Researcher: The target is zebrafish WD repeat domain-containing protein 83 (wdr83): MAFPQPRPQAPQLPQHLWRTVDCQQGAVRAVRFNADGNYLLTCGSDKSLKLWSVSRGTLLKTYSGHGYEVLDADGSYDNSQLCSCSSDKTVILWDVASGQVTRKLRGHAGKVNCVQFNEEATVMLSGSIDGTVRCWDTRSRRMEPIQILDESQDGISSLKVSEHELLTGSVDGRVRRYDLRMGQLQVDYIGSPITCVCFSRDGQCTLSSSLDSTVRLLDKSTGEMLGEYSGHVNKGYKLDCCLTDKDTHVLSCSEDGHVYYWDLVEGSLTLKLPVGKAVVQSLSFHPTEPRLLTSMEGRVQVWGAEPEDAAENES

The starting binder is a nanobody, numbered sequentially rather than by an antibody scheme: QVQLVETGGGLVQPGGSLRLSCTASGFTFSTYAMNWVRQAPGKGLEWLSGISSGGSYTSYADSVKGRFTISRDNAKNTLYLQMNSLQPDDTAVYFCARGGYSSGWYDEYFDYWGQGTQVTVSS

This is the structural model for those sequences.
């Protein structure tokens, strides 16, 4: 045998456990990488938000100020600010270094399910079970939103911001994409309550998960369904979905304790990652590396594409 | 003061129908998911059905799927349960329950309950 024939390179998929963090926050409702992927945020049912070093697995700071469960959070691009949202109907803007509340924003009539900064961190966007998305100026002392979007017929479950676009998912079974420059709205009807939305890395597609246990990939410009991914269980929880760092695979949390991976193009199941025996509620994919965060109950796990032989065993 | 008051229970023959109502006050009804739960004599609580805050999503336990229909009127602050094809094992106290702060539209933790209305299915 002269030379082995070149094999197609297997996708680099995070399937090797690098680290387990017992967050001591009750149930972790959301886990999020920061913008550069060096830090992670954990949103606790105990009302706390925590910031952790991904590489060291160590707690850096605890943020206390919400009156009920923290449901989502985001970090600003420059790592100077955090935002969070809660069942207490508020959005909080935090100073990262001091841990102090910069603003506590009221106005939503129900729990706030999702929050994100825009790219410049000049605006926070929040989505609530009250069916509104609210836009908040991060640099103003004003306590009122600068814009309220009330097109949804039921609660907002998820939102994402990319450039001048806002993508929202609603319990009314619709994914909405707002062009914030032009004031235009595109609506894609899925037909089942949306639990998570995101953009593809190349910005050409949108991904949505819904309570019919199905994840769907749509062409952003036409609304055409390009892919449909199923086999997981999503019947009653706000579960996360995402695309890999290079847009090769679709991921979803599942109520059966797994994270499911599907090939984006073929739609076939590639990997059923066993996380545990409870609902995997949240996931976050690293912005540029094949690295995954998962949350299940009070535990967060970091997964990599290769074994980490020298991994720290302390947490 | 959060208050949930169920009405519409009573005695019905097997195969019959009833419509339960739950009138809500003391909170913003339209921003909470609502549920029906029942307790048969000597049994534990059984979740039956839930409805999203805007009414666009409903879910049902297998035991009642196809026979029971949950709905809400947010303008009247009222939750409904239409119960058809009733059988003796549907005999129970029926409670309306508000979804808790800790979860979305599916919630095993309910923070406020009504006092219940008795439904008896007997010939």
């Amino acid at each position: 045998m002269a030379f082995p024939q070149p094999r197609p390179q297997a996708p680099q998929l995070p399937q090797h456990l690098w680290r387990t963090v017992d967050c001591q926050q009750g149930a972790v409702r959301a886990v999020r990488f920061n913008a550069d992927g060096n830090y992670l945020l954990t949103c606790g049912s105990d009302k706390s938000l925590k910031l952790w070093s991904v590489s060291r697995g160590t707690l850096l700071k605890t943020y206390s100020g919400h009156g009920y469960e923290v449901l989502d959070a985001d970090g600003s691009y420059d790592n100077s600010q955090l935002c969070s949202c809660s069942s207490d109907k508020t959005v909080i803007l935090w100073d990262v270094a001091s841990g102090q509340v910069t603003r506590k924003l009221r106005g939503h009539a129900g729990k706030v399910n999702c929050v994100q900064f825009n790219e410049e961190a000049t605006v926070m966007l929040s989505g609530s079970i009250d069916g509104t998305v609210r836009c908040w100026d991060t640099r103003s002392r004003r306590m009122e939103p600068i814009q309220i979007l009330d097109e949804s017929q039921d609660g907002i479950s998820s939102l994402k911001v990319s450039e001048h676009e806002l993508l929202t998912g609603s319990v009314d079974g619709r994914v909405r994409r707002y062009d914030l420059r032009m004031g235009q709205l595109q609506v894609d009807y899925i037909g089942s309550p949306i639990t998570c939305v995101c953009f593809s890395r190349d910005g050409q597609c949108t991904l949505s998960s819904s309570l019919d246990s199905t994840v769907r990939l749509l062409d952003k410009s036409t609304g055409e369904m390009l892919g449909e991914y199923s086999g997981h269980v999503n019947k009653g929880y706000k579960l996360d979905c995402c695309l890999t760092d290079k847009d090769t695979h679709v991921l979803s949390c599942s109520e059966d304790g797994h994270v499911y991976y599907w090939d984006l193009v073929e739609g076939s199941l590639t990997l059923k990652l066993p996380v545990g025996k409870a609902v995997v509620q949240s996931l976050s994919f690293h912005p540029t590396e094949p690295r995954l965060l998962t949350s299940m109950e009070g535990r967060v796990q970091v997964w990599g594409a290769e074994p980490e032989d020298a991994a720290e065993n302390e947490s | 003061q959060v208050q949930l008051v169920e009405t519409g229970g009573g005695l019905v023959q097997p195969g019959g129908s009833l419509r339960l109502s739950c009138t809500a006050s003391g909170f913003t009804f339209s921003t909470y998911a609502m549920n029906w739960v029942r307790q048969a004599p000597g049994k534990g609580l059984e979740w039956l059905s839930g409805i999203s805050s805007g009414g666009s999503y409903t879910s049902y336990a297998d035991s009642v799927k196809g026979r029971f229909t949950i709905s809400r009127d947010n303008a009247k602050n009222t939750l409904y349960l239409q119960m058809n094809s009733l059988q003796p094992d549907d005999t129970a106290v029926y409670f309306c329950a508000r979804g808790g702060y800790s979860s979305g539209w599916y919630d095993e933790y309910f923070d406020y309950w009504g006092q219940g209305t008795q439904v008896t299915v007997s010939s």

Where do they meet?

Modeller: The binder's CDR1 loop lies against target Ala109 and Asp130, while CDR2 gathers hydrogen bonds around target Asp154. CDR3 reaches target Glu69 and a largely hydrophobic patch including Val171, Leu211 and Tyr237. All structures and outcomes here are predicted, not measured.

Researcher: In CDR3, Tyr106 rests against target Tyr237. Does changing tyrosine 106 to glutamine undermine what the starting design does well?

Modeller: No, it is predicted to keep pace. The binder shifts, and a backbone hydrogen bond to target Tyr237 may offset the lost ring contact. The parent, meaning the best design so far, is replaced only by a better candidate, so it stays.

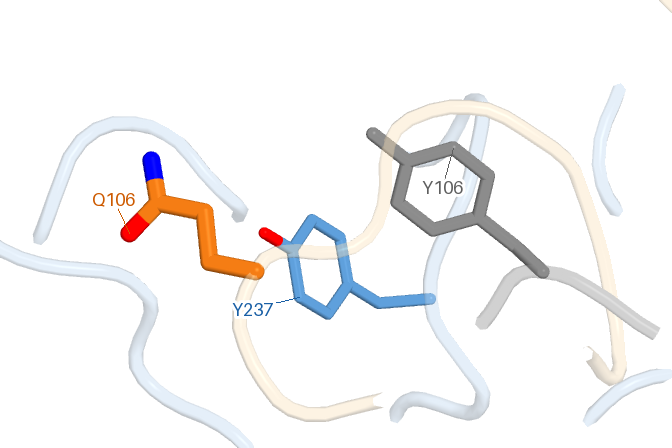
Tyrosine 106 to glutamine beside target Tyr237, with the old side chain gray, the new one orange and target residues blue. These views use one predicted model apiece and draw its polar contacts as dashes; some don't hold up in repeat predictions, and the text doesn't count them.

Researcher: CDR3's Ser102 hydrogen-bonds to target Glu69. Characterise the effect of serine 102 to glutamate.

Modeller: Unfavourable: predicted binding suffers. Glu102 touches target Val171 but gives up that bond and sits near target Asp154, where like charges probably repel.

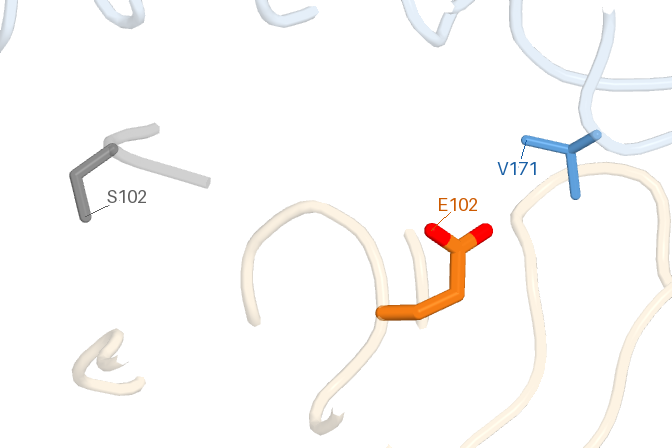
Serine 102 to glutamate, with target Val171.

Researcher: Neighbouring Ser103 grazes target Glu69 and Lys111. What does serine 102 to glutamate plus serine 103 to tryptophan do to affinity?

Modeller: It leaves predicted affinity about the same. In a shifted pose, Glu102 remains near target Asp154, but Trp103 spreads over the hydrophobic patch. Since glutamate alone does worse, the tryptophan appears to compensate. Neither change is kept.

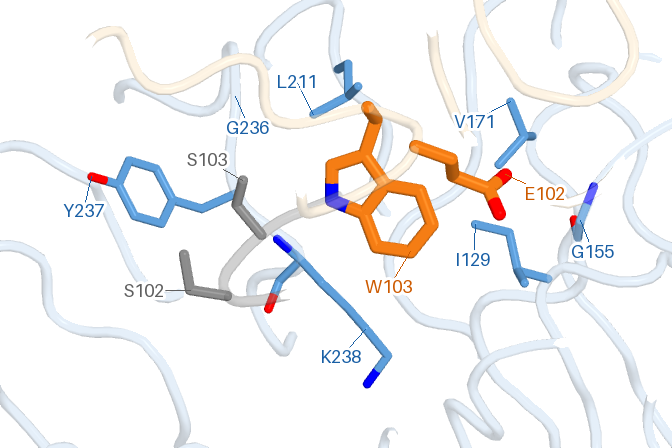
Serine 102 to glutamate and serine 103 to tryptophan, with target Ile129, Val171, Leu211 and Tyr237.

Researcher: CDR2's Ser56 bonds to target Asp154 and the Val171 backbone, and CDR3's Tyr101 brushes target Lys111. Do serine 56 to threonine, tyrosine 101 to aspartate and serine 103 to tryptophan improve binding?

Modeller: Yes, the predicted gain is large, and this becomes the parent. Thr56 keeps the bonds to target Asp154 and adds contact with target Gln153. Asp101 and Trp103 only skim the target, so the contacts don't explain a gain this size, and no single change can take credit.

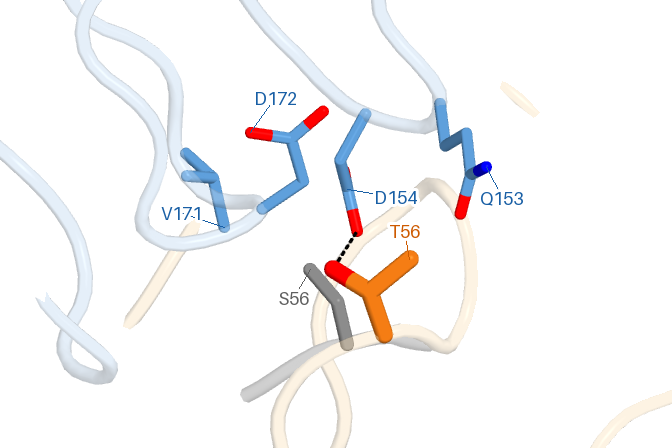
Serine 56 to threonine, with target Gln153, Asp154, Val171 and Asp172.

Researcher: Thr56 now lies against target Gln153, Asp154 and Asp172, while Ser102 has no lasting contact. Does threonine 56 to serine with serine 102 to glutamate undermine the parent?

Modeller: Yes, predicted binding weakens, so both are dropped. The binder moves, and Glu102 forms a salt bridge with target Arg29, but both it and binder Asp101 sit near target Glu69. That cluster of acids, or losing the threonine's contact with target Gln153, may be responsible.

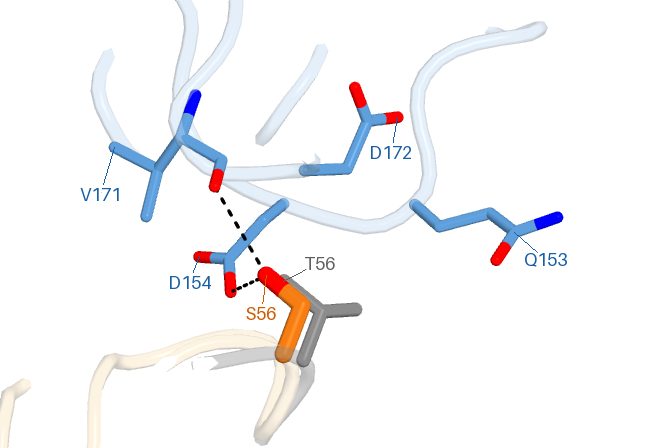
Threonine 56 to serine, with target Gln153, Asp154, Val171 and Asp172.

Researcher: CDR1's Thr28 just reaches target Ala109, and CDR3's Gly104 has no regular partner. How would you characterise threonine 28 to isoleucine with glycine 104 to glutamate?

Modeller: Neutral: modelled binding is essentially unaltered, and the parent stays. Ile28 meets target Ala109, and Glu104 pairs with target Arg29 and hydrogen-bonds to target Gln281. However, the pose shifts and binder Trp105 loses target Ser157 and Val171, perhaps cancelling those gains.

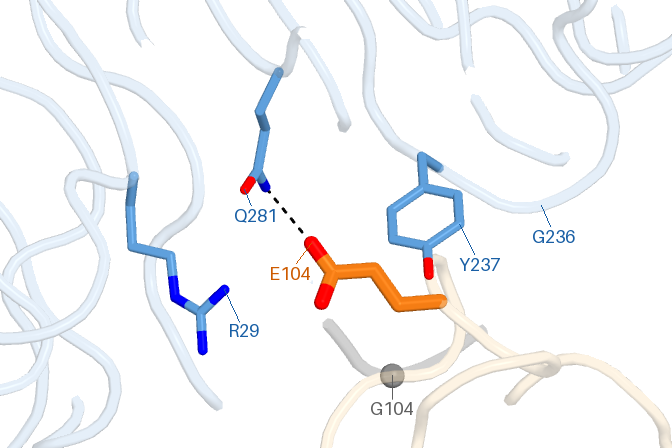
Glycine 104 to glutamate, with target Arg29, Gly236, Tyr237 and Gln281.

Researcher: What happens to affinity with alanine 33 to tryptophan in CDR1, serine 59 to tyrosine in CDR2 and aspartate 107 to serine in CDR3? None of the old residues consistently touches the target.

Modeller: Predicted affinity rises, and all three carry forward. Trp33 reaches target Val171, plausibly burying hydrophobic surface that alanine is too short to cover. Tyr59 and Ser107 make no stable contact, though indirect contributions can't be excluded.

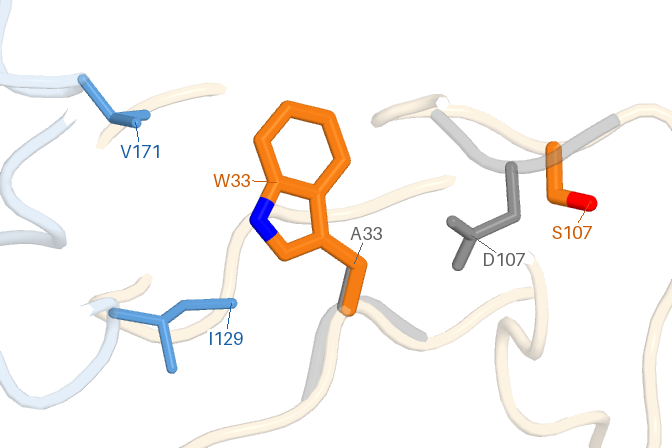
Alanine 33 to tryptophan and aspartate 107 to serine, with target Ile129 and Val171.

Researcher: In this parent's CDR3, Gly100 lacks a partner and Ser102 bonds to target Glu69. Does glycine 100 to proline with serine 102 to glutamate improve binding?

Modeller: No, the prediction is roughly neutral, so neither is kept. Pro100 makes no firm contact, while Glu102 and Asp101 form salt bridges with target Lys111 in an altered pose. Losses elsewhere, including Trp105's contact with target Leu211, may balance that.

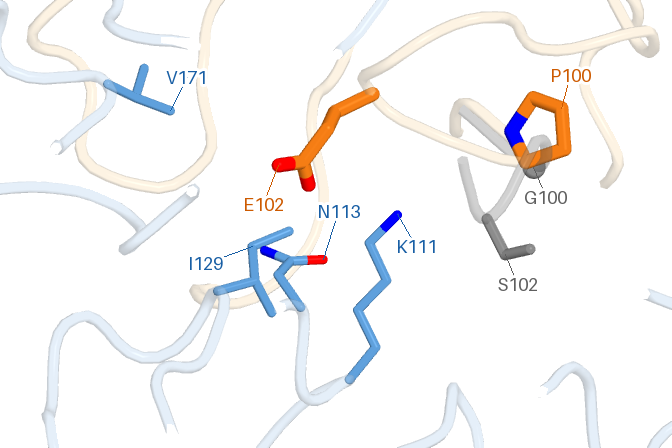
Glycine 100 to proline and serine 102 to glutamate, with target Lys111, Asn113, Ile129 and Val171.

Researcher: The parent's Asp101 only grazes target Lys111. Does aspartate 101 to tryptophan undermine the interface?

Modeller: Yes, it is predicted to, and aspartate stays. Trp101 settles against target Tyr237, while binder Trp103 leaves target Tyr237 and Arg29 for other contacts, and binder Ser53 loses its packing against target Ile129. The added bulk probably disturbs its neighbours' arrangement.

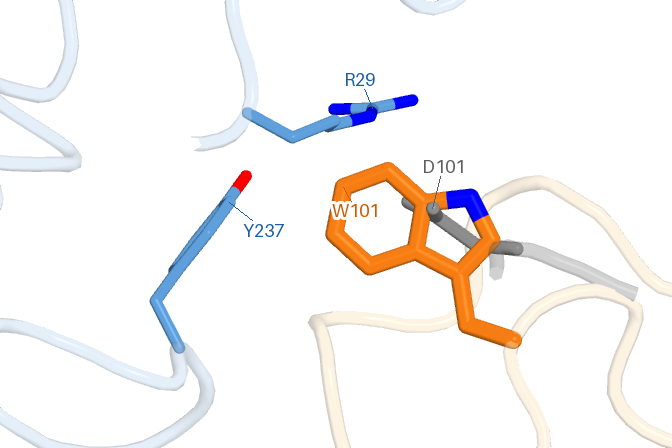
Aspartate 101 to tryptophan, with target Arg29 and Tyr237.

Researcher: CDR3's Trp105 covers target Ser157, Val171, Ile194, Thr195, Leu211 and Lys238, whereas binder Thr28 and Gly104 make only glancing contact. Characterise threonine 28 to isoleucine, glycine 104 to glutamate and tryptophan 105 to methionine together.

Modeller: Neutral: expected binding hardly moves, and the parent stands. Met105 lies against target Gly236, and Glu104 again pairs with target Arg29. Binder Trp103 takes over target Ser157 and Val171, which may explain why losing the large ring is tolerated.

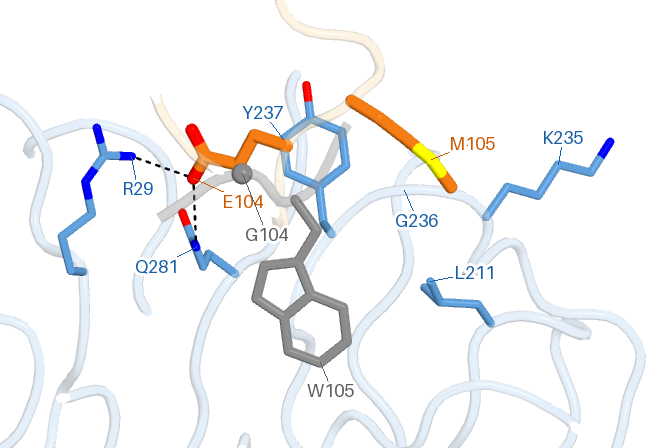
Glycine 104 to glutamate and tryptophan 105 to methionine, with target Arg29, Leu211, Gly236 and Tyr237.

Researcher: CDR3's Tyr109 has no persistent target contact. What does tyrosine 109 to serine do to affinity?

Modeller: It leaves computed affinity about where it is, so it isn't adopted. Ser109 also finds no partner, suggesting this side chain matters little to the interface.

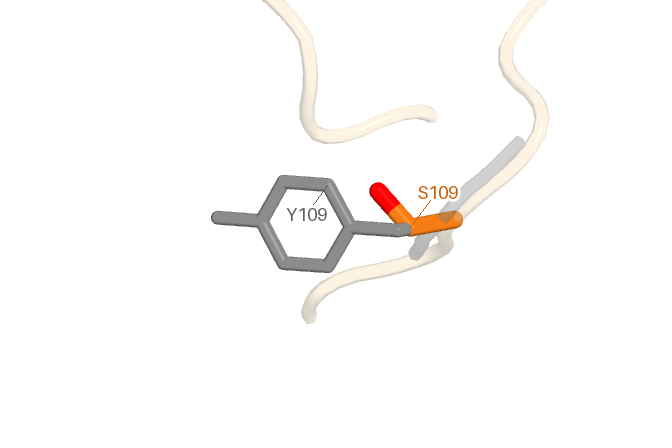
Tyrosine 109 to serine, with no target residue near enough to draw.

Researcher: In CDR1, Thr28 brushes target Ala109 and Ser30 is unengaged. Does threonine 28 to isoleucine with serine 30 to arginine improve binding?

Modeller: No, it is modelled as roughly neutral, leaving the parent in place. Ile28 leans on target Ala109, and Arg30 bonds to the backbone of target Asp130. Such a bond may do little more than replace one to water.

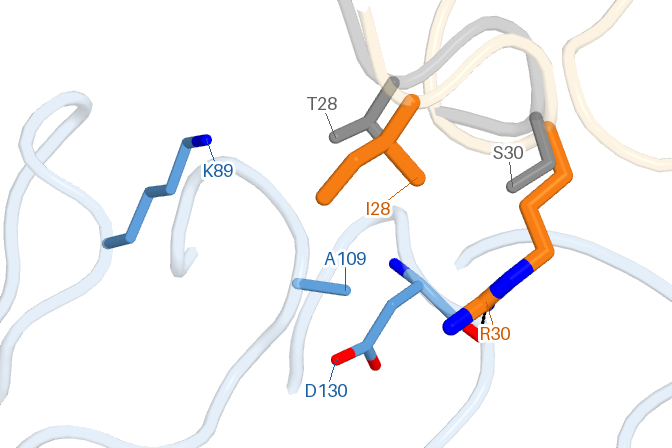
Threonine 28 to isoleucine and serine 30 to arginine, with target Lys89, Ala109 and Asp130.

Researcher: Take serine 30 to arginine, serine 102 to glutamate, tryptophan 105 to methionine and tyrosine 109 to serine. Of the old residues, Ser102 bonds to target Glu69 and Trp105 covers the hydrophobic patch. Does this candidate undermine the parent?

Modeller: No, it is predicted to build on it slightly, and becomes the parent. Met105 touches target Gly236, while binder Trp103 gains target Val171 and Thr195, possibly filling the vacated space. Arg30 and Glu102 make only faint contact and Ser109 nothing steady, so the source of the gain is uncertain.

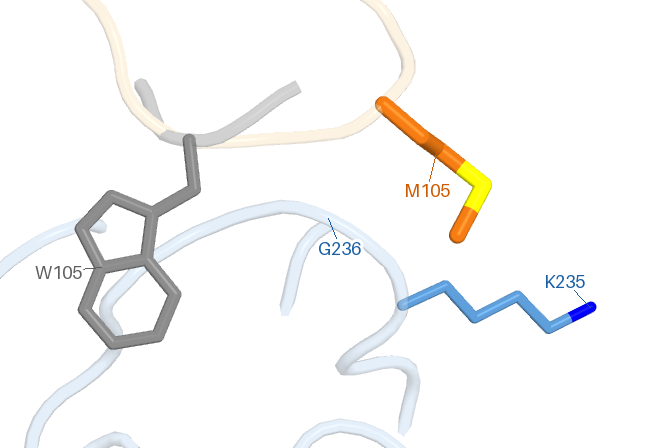
Tryptophan 105 to methionine, with target Lys235 and Gly236.

Researcher: Now Trp33 touches target Val171, CDR2's Tyr57 rests on target Pro193 and Leu211, and binder Trp103 spans the patch. Characterise tryptophan 33 to leucine, tyrosine 57 to arginine and tryptophan 103 to isoleucine.

Modeller: Unfavourable: computed binding suffers, so the aromatics stay. Leu33 loses contact, and Ile103 retains only target Thr195 and Lys238. Arg57 bonds to the target backbone but leaves target Leu211. Reduced hydrophobic coverage is the likely cost, though it can't be assigned to one change.

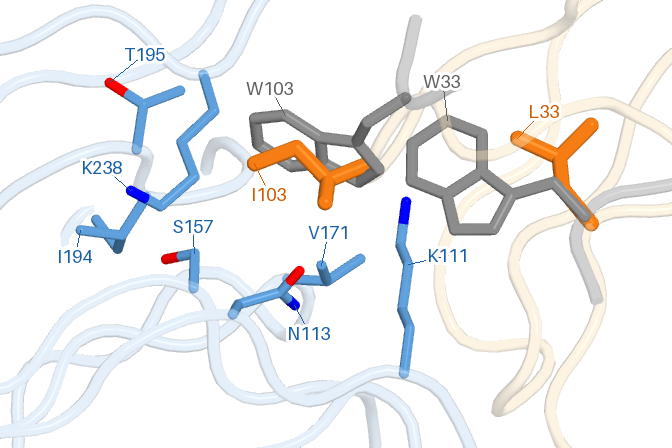
Tryptophan 33 to leucine and tryptophan 103 to isoleucine, with target Ser157, Val171, Thr195 and Lys238.

Researcher: In CDR3, what do glycine 99 to isoleucine, glycine 100 to proline, glycine 104 to glutamate and glutamate 108 to glycine do to affinity? None of these positions holds a stable contact.

Modeller: They raise predicted affinity, and all are kept. Pro100's backbone bonds to target Lys111, and Glu104 pairs with target Arg29 while lying against target Tyr237. Binder Asp101 and Glu102 gain salt bridges to target Arg29 and Lys111 respectively. Binder Ile99 and Gly108 remain unengaged. Replacing flexible glycines may hold the loop with its acids facing those basic residues.

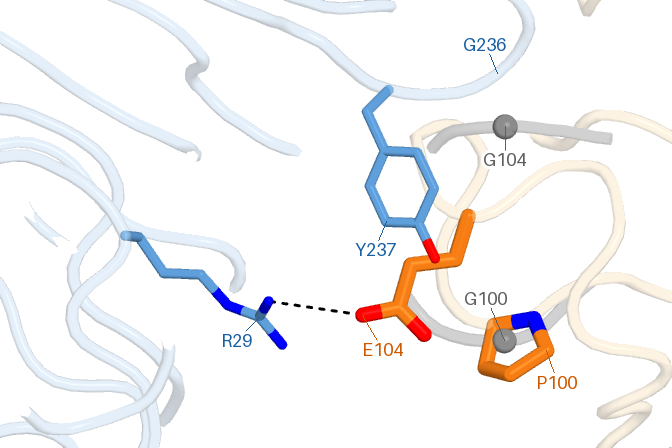
Glycine 100 to proline and glycine 104 to glutamate, with target Arg29, Gly236 and Tyr237.

Researcher: CDR2's Gly54 bonds through its backbone to target Asp154. Does glycine 54 to asparagine improve binding?

Modeller: No, predicted binding is about equal, and glycine stays. Asn54 keeps that bond and adds one to the backbone of target Gln153. However, binder Tyr57 loses target Leu211 and binder Asp101 loses its bridge to target Arg29, perhaps an even trade.

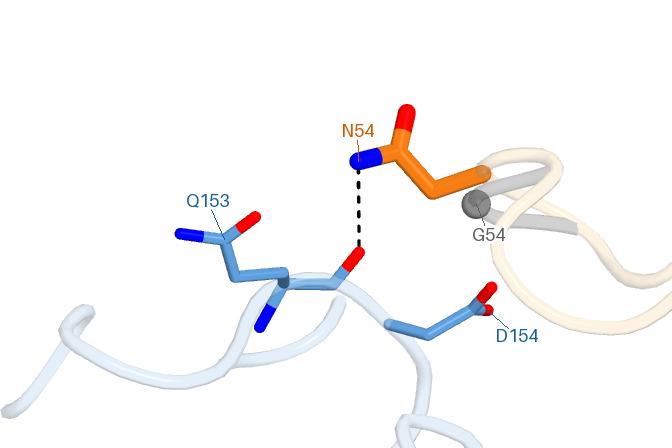
Glycine 54 to asparagine, with target Gln153 and Asp154.

Researcher: Which candidate is best overall?

Modeller: The one that brings in Ile99, Pro100, Glu104 and Gly108, on top of the inherited Arg30, Trp33, Thr56, Tyr59, Asp101, Glu102, Trp103, Met105, Ser107 and Ser109. It is predicted to bind far better than the start, with a confidently modelled interface: QVQLVETGGGLVQPGGSLRLSCTASGFTFRTYWMNWVRQAPGKGLEWLSGISSGGTYTYYADSVKGRFTISRDNAKNTLYLQMNSLQPDDTAVYFCARIPDEWEMYSGSFDYWGQGTQVTVSS

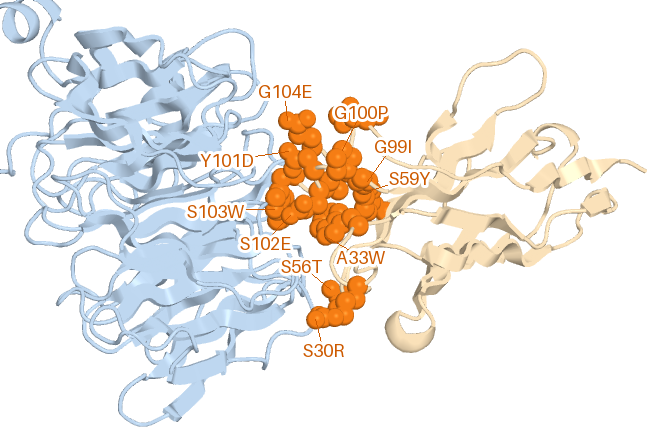
The final complex, with the target pale blue, the binder pale orange and side chains that differ from the start as orange spheres.

Researcher: What does this target want from a binder?

Modeller: The predictions favour keeping the small residues at binder positions 52 to 56, which hydrogen-bond to target Asp154. They also favour broad aromatic cover of the hydrophobic patch by binder Trp33, Tyr57 and Trp103; with Trp103 present, methionine can serve at 105. Acids at binder 101, 102 and 104 suit target Arg29 and Lys111, apparently when the surrounding loop positions them well, since a new salt bridge doesn't guarantee a gain. The predictions argue against stripping those aromatics together, putting tryptophan at 101, or placing acids near target Asp154 or Glu69 without enough compensating contact.